Mutations in a nanobody directed at a NifX family protein

The target was a predicted Fe-Mo cluster-binding protein of the NifX family, from Bacillota, possibly a single domain of it.

Target sequence: MRVGFASTDGIVINEHFGHAKYWEIYDIGTELSLVETRMVRAGCNCHDPSLFEEMLNVLSDCKALFVSKIGKEAAQFVAQKGIRIFEAAGDIEEIGRVIIEQEILDEVT

Starting nanobody (the binder), numbered sequentially: QVQLVESGGGLVQAEGSLRLSCLVSGDYSNPVHMGWYRQAPGKQREFVARIFSDGRTQYADSVRGRFTISKDNSKKTLYLQMGSLQPEDTAVYYCRLLDDDDYWGQGTQVTVSS

A model of the two together, with the target as the first chain:
């Protein structure tokens, strides 16, 4: 399962969805494996829905995104694209272990 | 503008060692990360190793324990020490610096013979 973490430094989840320029892309299975760091065109102060589309196109292979904050309208937009969105802050590796250990992203069976 | 120049690649026998260098020139601030990627013929470019501004390191599983990334800020140089080399490590190795922009070097060829 592929996920994205919004981060300014690659270490902690610390960015609001609308301002996130860098995304740490990981594959989560039995372990957390880095795929790459992606840059998106973010940080525009305008309320331009086309920028949300562009950001999500870059992240389209992700099943879940983790951000420090997300607004209600943006959260609805992400959810309409079939992507799960989570608010979290802290060390990416530590949060990744919690995701795996608690099976947060697993399908309920 | 930032420029990255890799060096230190070459032909080496299996179980051998090489040290790659990446000289960074130009203006940059505190980069998100500096790192190494590689691309074998017919494969997609893959992550190898990176070093963060706070000195933490991260490695691909395939190289953990064999490769060591380091940097010398005074010389503006990123290093990759590669040990216990195997034929599957044959690739072009690229230096990357991620800052306000995404910078890549031209690459240096590493060939490991059996």
């Amino acid at each position: 399962m592929r996920v994205g973490f919004a981060s300014t430094d690659g270490i902690v989840i610390n960015e609001h969805f609308g301002h996130a320029k860098y995304w740490e892309i990981y594959d989560i299975g039995t372990e957390l494996s880095l795929v790459e760091t992606r840059m998106v065109r973010a940080g525009c102060n305008c309320h331009d829905p086309s920028l949300f589309e562009e950001m999500l196109n870059v992240l389209s292979d992700c099943k879940a995104l983790f951000v420090s904050k997300i607004g209600k309208e943006a959260a609805q937009f992400v959810a309409q694209k079939g992507i799960r969105i989570f608010e979290a802050a802290g060390d990416i590796e530590e949060i990744g272990r919690v995701i795996i250990e608690q099976e947060i992203l697993d399908e309920v069976t | 503008q930032v420029q990255l120049v890799e060096s230190g690649g070459g032909l080496v026998q299996a179980e051998g060692s090489l040290r790659l260098s990446c000289l960074v020139s130009g203006d940059y601030s505190n980069p998100v990360h500096m790192g190494w990627y590689r691309q074998a013929p017919g494969k997609q470019r893959e992550f190898v190793a990176r070093i963060f501004s706070d000195g933490r390191t991260q490695y691909a599983d395939s190289v953990r324990g064999r490769f060591t990334i380091s940097k010398d800020n005074s010389k503006k140089t990123l290093y990759l020490q590669m040990g216990s080399l195997q034929p599957e490590d044959t690739a072009v190795y690229y230096c990357r610096l991620l800052d306000d922009d995404d910078y890549w070097g031209q690459g240096t060829q590493v060939t490991v013979s059996s």

Nothing was measured experimentally; every structure and outcome described here was a computed prediction.

Step 1 introduced D102Q in the binder's CDR3, and the model estimated that it greatly diminished binding. D102 had only grazed target M39, yet with glutamine the complex could not be placed with confidence. So slight a contact did not explain the loss, and D102 was retained.

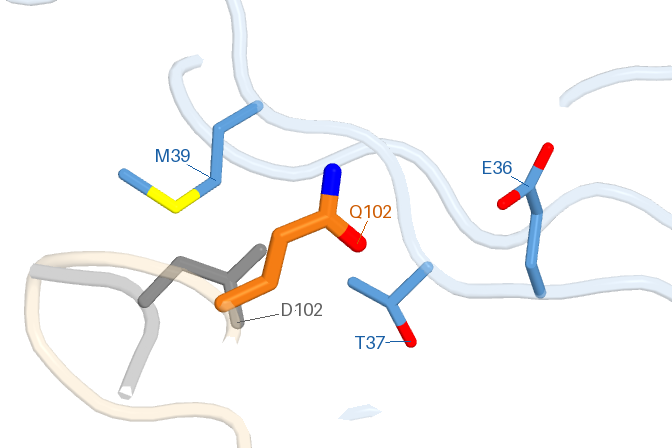
Binder mutation D102Q beside target E36, T37 and M39, with the old side chain gray, the new one orange and target residues blue. Each close-up shows one of several predicted models, with close polar atoms joined by dashes; the text follows the consensus of the predictions, so the two can differ.

Step 2 combined R50S in CDR2 with D100L in CDR3, and the predicted verdict was sharply reduced binding. R50 had formed a salt bridge with target E24, a hydrogen bond to T37 and a packing contact with L34, while D100 had hydrogen-bonded through the backbone to target K21. No reliable binding arrangement emerged. Serine lacks arginine's reach and charge, a plausible cause, although D100L may have contributed.

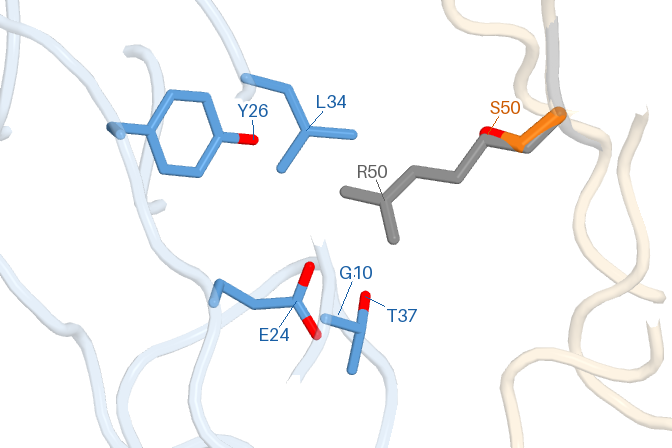
R50S, laid onto the earlier design's pose, with target G10, E24, Y26, L34 and T37.

After step 3, H33Q in CDR1 with F52L in CDR2, the binder was predicted to hold the target more tightly than the best design so far. H33 had scarcely reached target T37, whereas the more flexible glutamine hydrogen-bonded to it. L52 preserved the phenylalanine's packing against target G10 and I11. Binder D54 gained contact with I11, while V32, R56 and L98 lost theirs with target Y22, I11 and M39, respectively. Both mutations were carried forward, their separate contributions unknown.

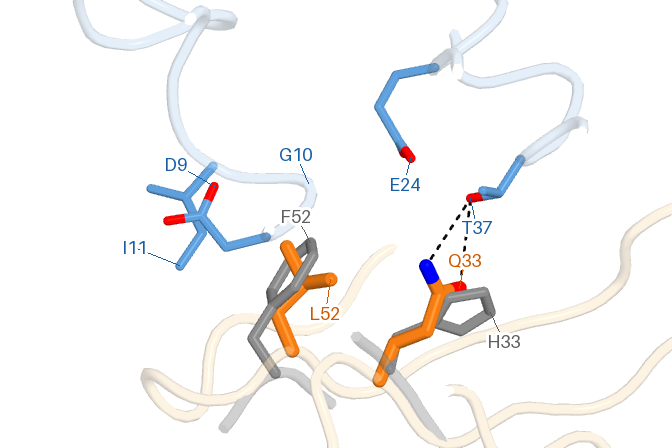
F52L and H33Q with target D9, G10, I11, E24 and T37.

In step 4, L52M with R96S in CDR3, predicted affinity was severely compromised. L52 had rested on target G10 and I11, and R96 had hydrogen-bonded to the backbone of target T37. The variant's position on the target was uncertain. Serine was probably too short to replace that bond, but the effect of methionine could not be separated, and neither was kept.

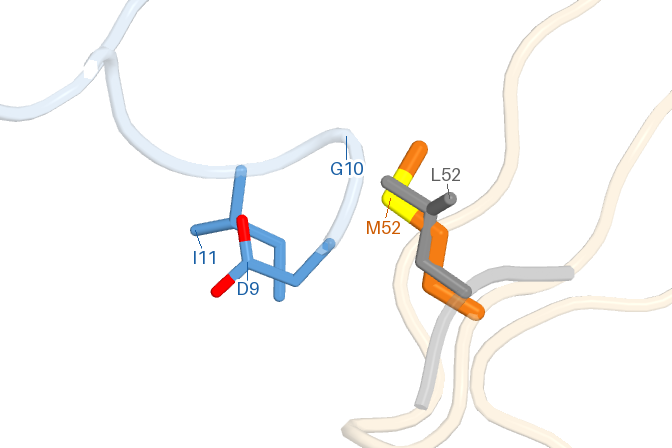
L52M, laid onto the earlier design's pose, with target D9, G10 and I11.

Step 5 paired D54E in CDR2 with D101G in CDR3, which the model estimated to weaken binding greatly. D54 had packed against target I11, and D101 had lain at the margin of target K21 and Y22. No dependable complex was obtained. Glycine removed a negative charge near the lysine and may have loosened the loop, while the longer glutamate may have fitted poorly.

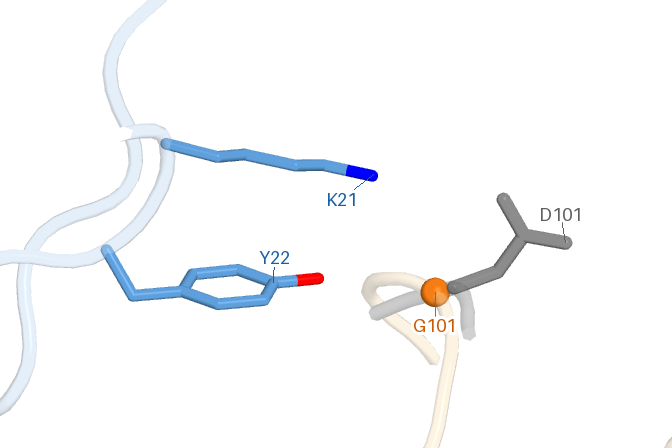
D101G, laid onto the earlier design's pose, with target K21 and Y22.

For step 6, R96Y, the computed verdict was reduced binding. Tyrosine made no persistent contact in place of the arginine's hydrogen bond to the target T37 backbone, and binder D102 lost its packing against target M39. This single mutation suggested that a long, flexible donor reached the backbone where a rigid ring could not. R96 stayed.

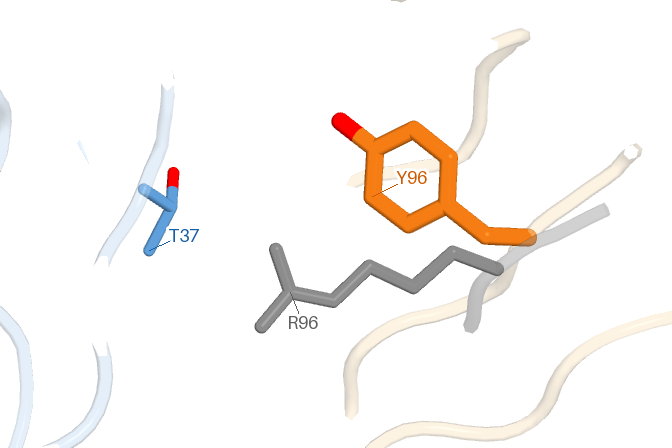
R96Y with target T37.

After step 7, R50N with D102E, the binder was expected to hold on far more loosely than the best design so far. R50 had engaged target E24, L34 and T37, and D102 had packed against target M39; the variant could not be positioned reliably. Neutral asparagine cannot form the salt bridge, though the longer side chain at 102 may also have mattered.

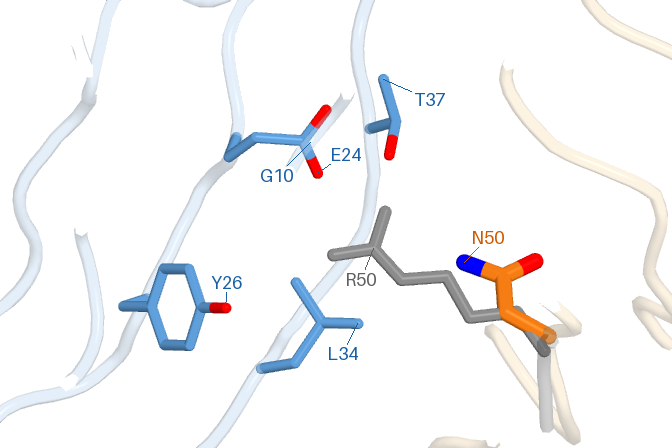
R50N with target G10, E24, Y26, L34 and T37.

In step 8, R56Y in CDR2, predicted affinity was compromised. R56 had formed salt bridges with target D91 and E93 and had also lain against E93. Tyrosine offered only a hydrogen bond to E93, and binder D54 lost contact with target I11. This acidic patch appeared to prefer a positive charge to a neutral donor, and R56 was retained.

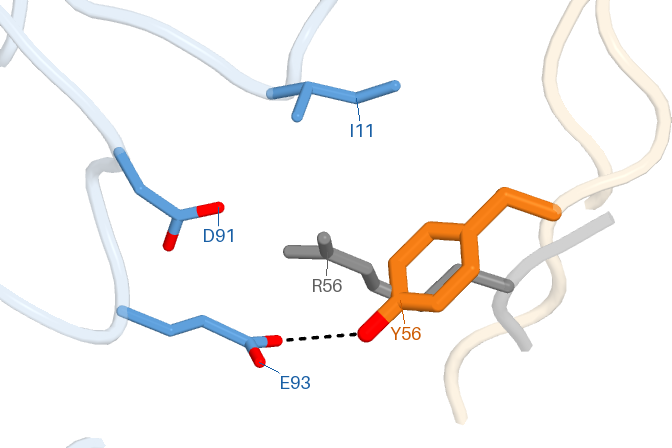
R56Y with target I11, D91 and E93.

Step 9 introduced L98I in CDR3, and the model estimated that it boosted binding. Leucine had by then packed only against target Y22, whereas isoleucine touched both Y22 and T37. Binder D102 also came to rest against Y22. Because the two side chains are equal in size and both hydrophobic, the gain probably came from shape, with isoleucine branching closer to the backbone. L98I was carried forward.

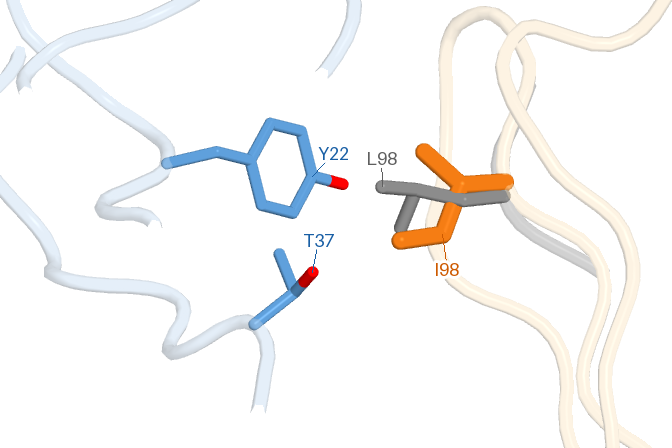
L98I with target Y22 and T37.

For step 10, R50K with D54E, the predicted verdict was greatly reduced binding. Lysine preserved the contacts with target E24, L34 and T37, and E54 still packed against target I11. Binder Q33 even gained contact with target D9 and a hydrogen bond to E24. The contacts therefore did not explain the result, and these two conservative mutations were rejected together.

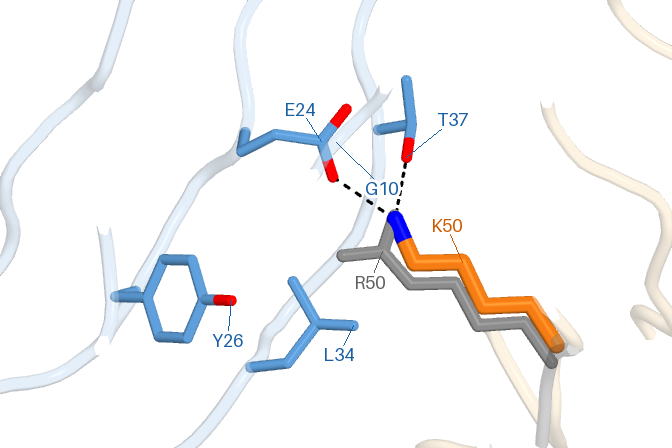
R50K with target G10, E24, Y26, L34 and T37.

After step 11, D54Q with D102E, the modelled binder held the target more loosely than the best design so far. Q54 remained against target I11, which binder R56 now also touched. Position 102 exchanged its packing on target Y22 for M39, and the binder's framework Y37 lost a hydrogen bond to the target T37 backbone. Both mutations lengthened a side chain, perhaps shifting the fit, but neither could be singled out.

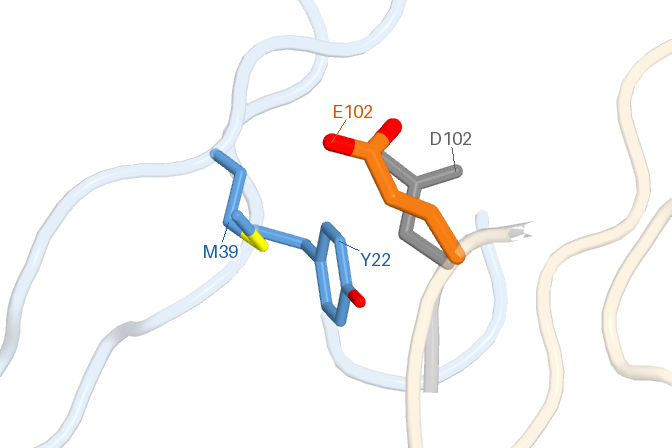
D102E with target Y22 and M39.

In step 12, R56I with D100Q, predicted affinity fell steeply. Isoleucine made no lasting contact where arginine had bridged target D91 and E93. Q100 merely brushed target K21 and Y22, without the earlier backbone hydrogen bond to K21, and binder D102 lost its packing against Y22. Polar anchors were thus removed in two loops, and either loss could have been responsible.

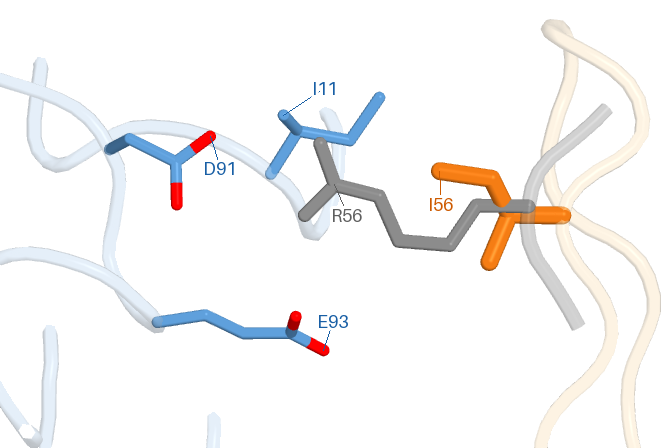
R56I with target I11, D91 and E93.

Step 13 introduced L52N, which the model estimated to diminish binding greatly. Asparagine kept the contact with target I11 but lost that with G10. Binder R50 gained a hydrogen bond to the G10 backbone, but binder Y37 no longer packed against target E36, and binder Q58 lost its hydrogen bond to target E93. A polar amide was apparently a poor substitute for leucine on this nonpolar patch.

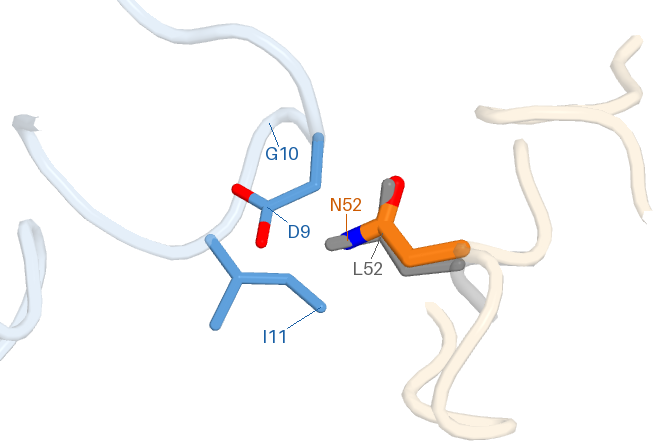
L52N with target D9, G10 and I11.

For step 14, V32N in CDR1 with R56E, the computed verdict was much weaker binding. V32 had packed against target D9, and R56 had paired with target D91 and E93. The model found no convincing placement. A glutamate facing two carboxylates would be expected to repel them, consistent with the other replacements of R56, although V32N was not tested alone.

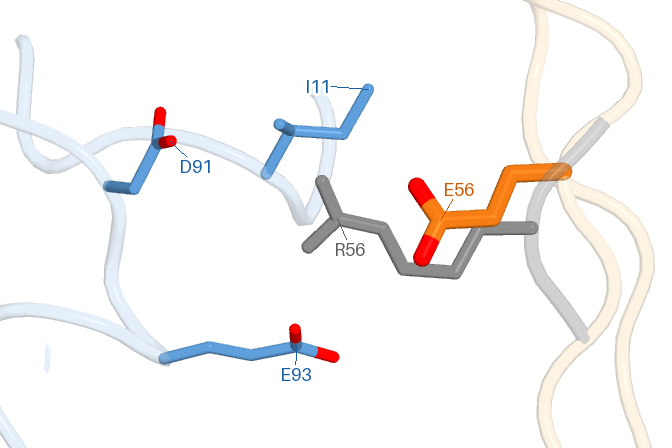
R56E with target I11, D91 and E93.

After step 15, L52I with D101A, the binder was predicted to grip less tightly than the best design so far. Isoleucine touched target I11 but, unlike leucine, not G10. D101 had by then formed a salt bridge with target K21, whereas alanine only skimmed target Y22. Either the altered shape or the missing charge could have accounted for the decline.

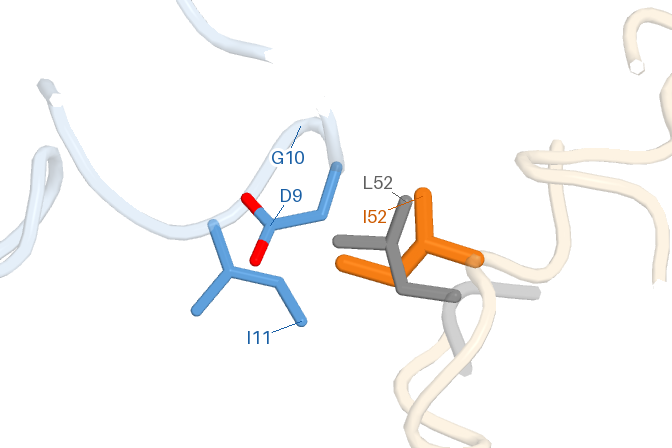
L52I with target D9, G10 and I11.

In step 16, V32A with D54N, predicted affinity improved. A32 still packed against target D9, and N54 against target I11. Binder Q33 gained a hydrogen bond to target E24, and binder R50 gained one to target Y26. A smaller side chain at 32 may have let the neighbours settle, and asparagine removed a negative charge near an acidic surface without adding length. Both were carried forward, with the credit undivided.

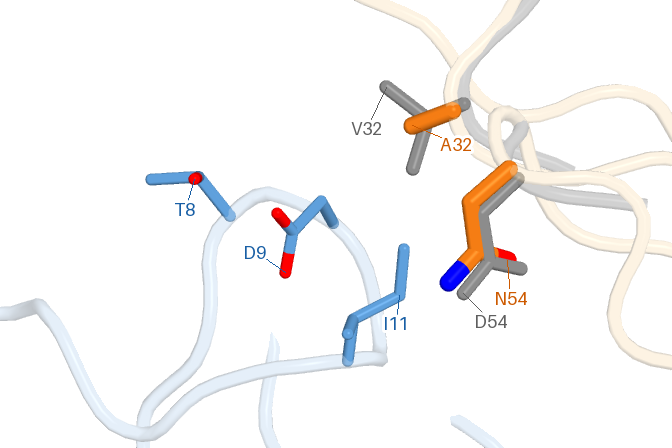
V32A and D54N with target T8, D9 and I11.

Step 17 introduced N54W, and the model estimated that it sharply reduced binding. Tryptophan kept no stable contact where asparagine had met target I11, and binder R50 lost its hydrogen bond to target Y26. The ring was probably too bulky for the site, in keeping with the poorer results of variants carrying glutamate or glutamine there. N54 was retained.

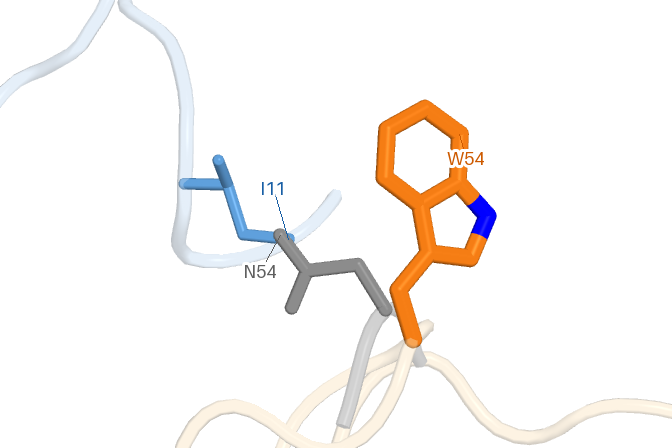
N54W with target I11.

The best design overall was therefore that of step 16, carrying V32A, H33Q, F52L, D54N and L98I. It was predicted to bind far better than the starting nanobody, with a confidently modelled interface.

Final sequence: QVQLVESGGGLVQAEGSLRLSCLVSGDYSNPAQMGWYRQAPGKQREFVARILSNGRTQYADSVRGRFTISKDNSKKTLYLQMGSLQPEDTAVYYCRLIDDDDYWGQGTQVTVSS

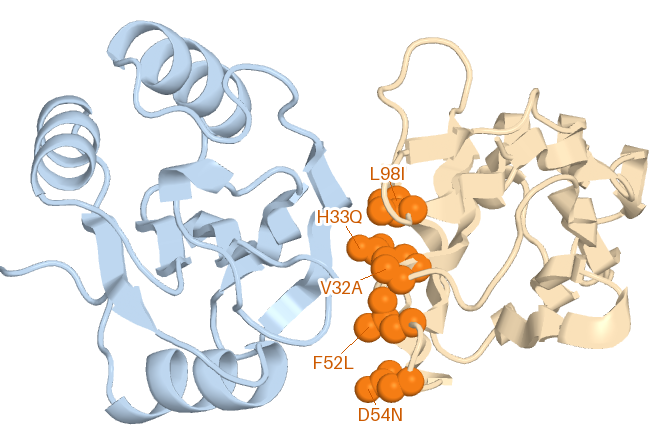
The whole final complex, with the target pale blue, the binder pale orange and side chains that differ from the start as orange spheres.

Taken together, the predictions favored long, positively charged donors at three binder positions: R50 facing target E24, Y26 and T37, R56 facing target D91 and E93, and R96 reaching the target T37 backbone. Single mutations supported this at 56 and 96, whereas R50 was only ever changed alongside another residue. Around these, binder Q33, Y37 and Q58 supplied hydrogen bonds, and framework F47 packed against target L34. The binder's aspartates at 100 to 102 met target K21, Y22 and M39, and every variant that altered one fared worse.

For packing, the predictions favored closely fitting side chains: leucine at binder position 52 over target G10 and I11, isoleucine at 98 against target Y22 and T37, and, as a pair, alanine at 32 and asparagine at 54 beside target D9 and I11. They argued against removing or reversing the arginine charges, placing a polar residue at 52, and adding bulk at 54 or length at 102.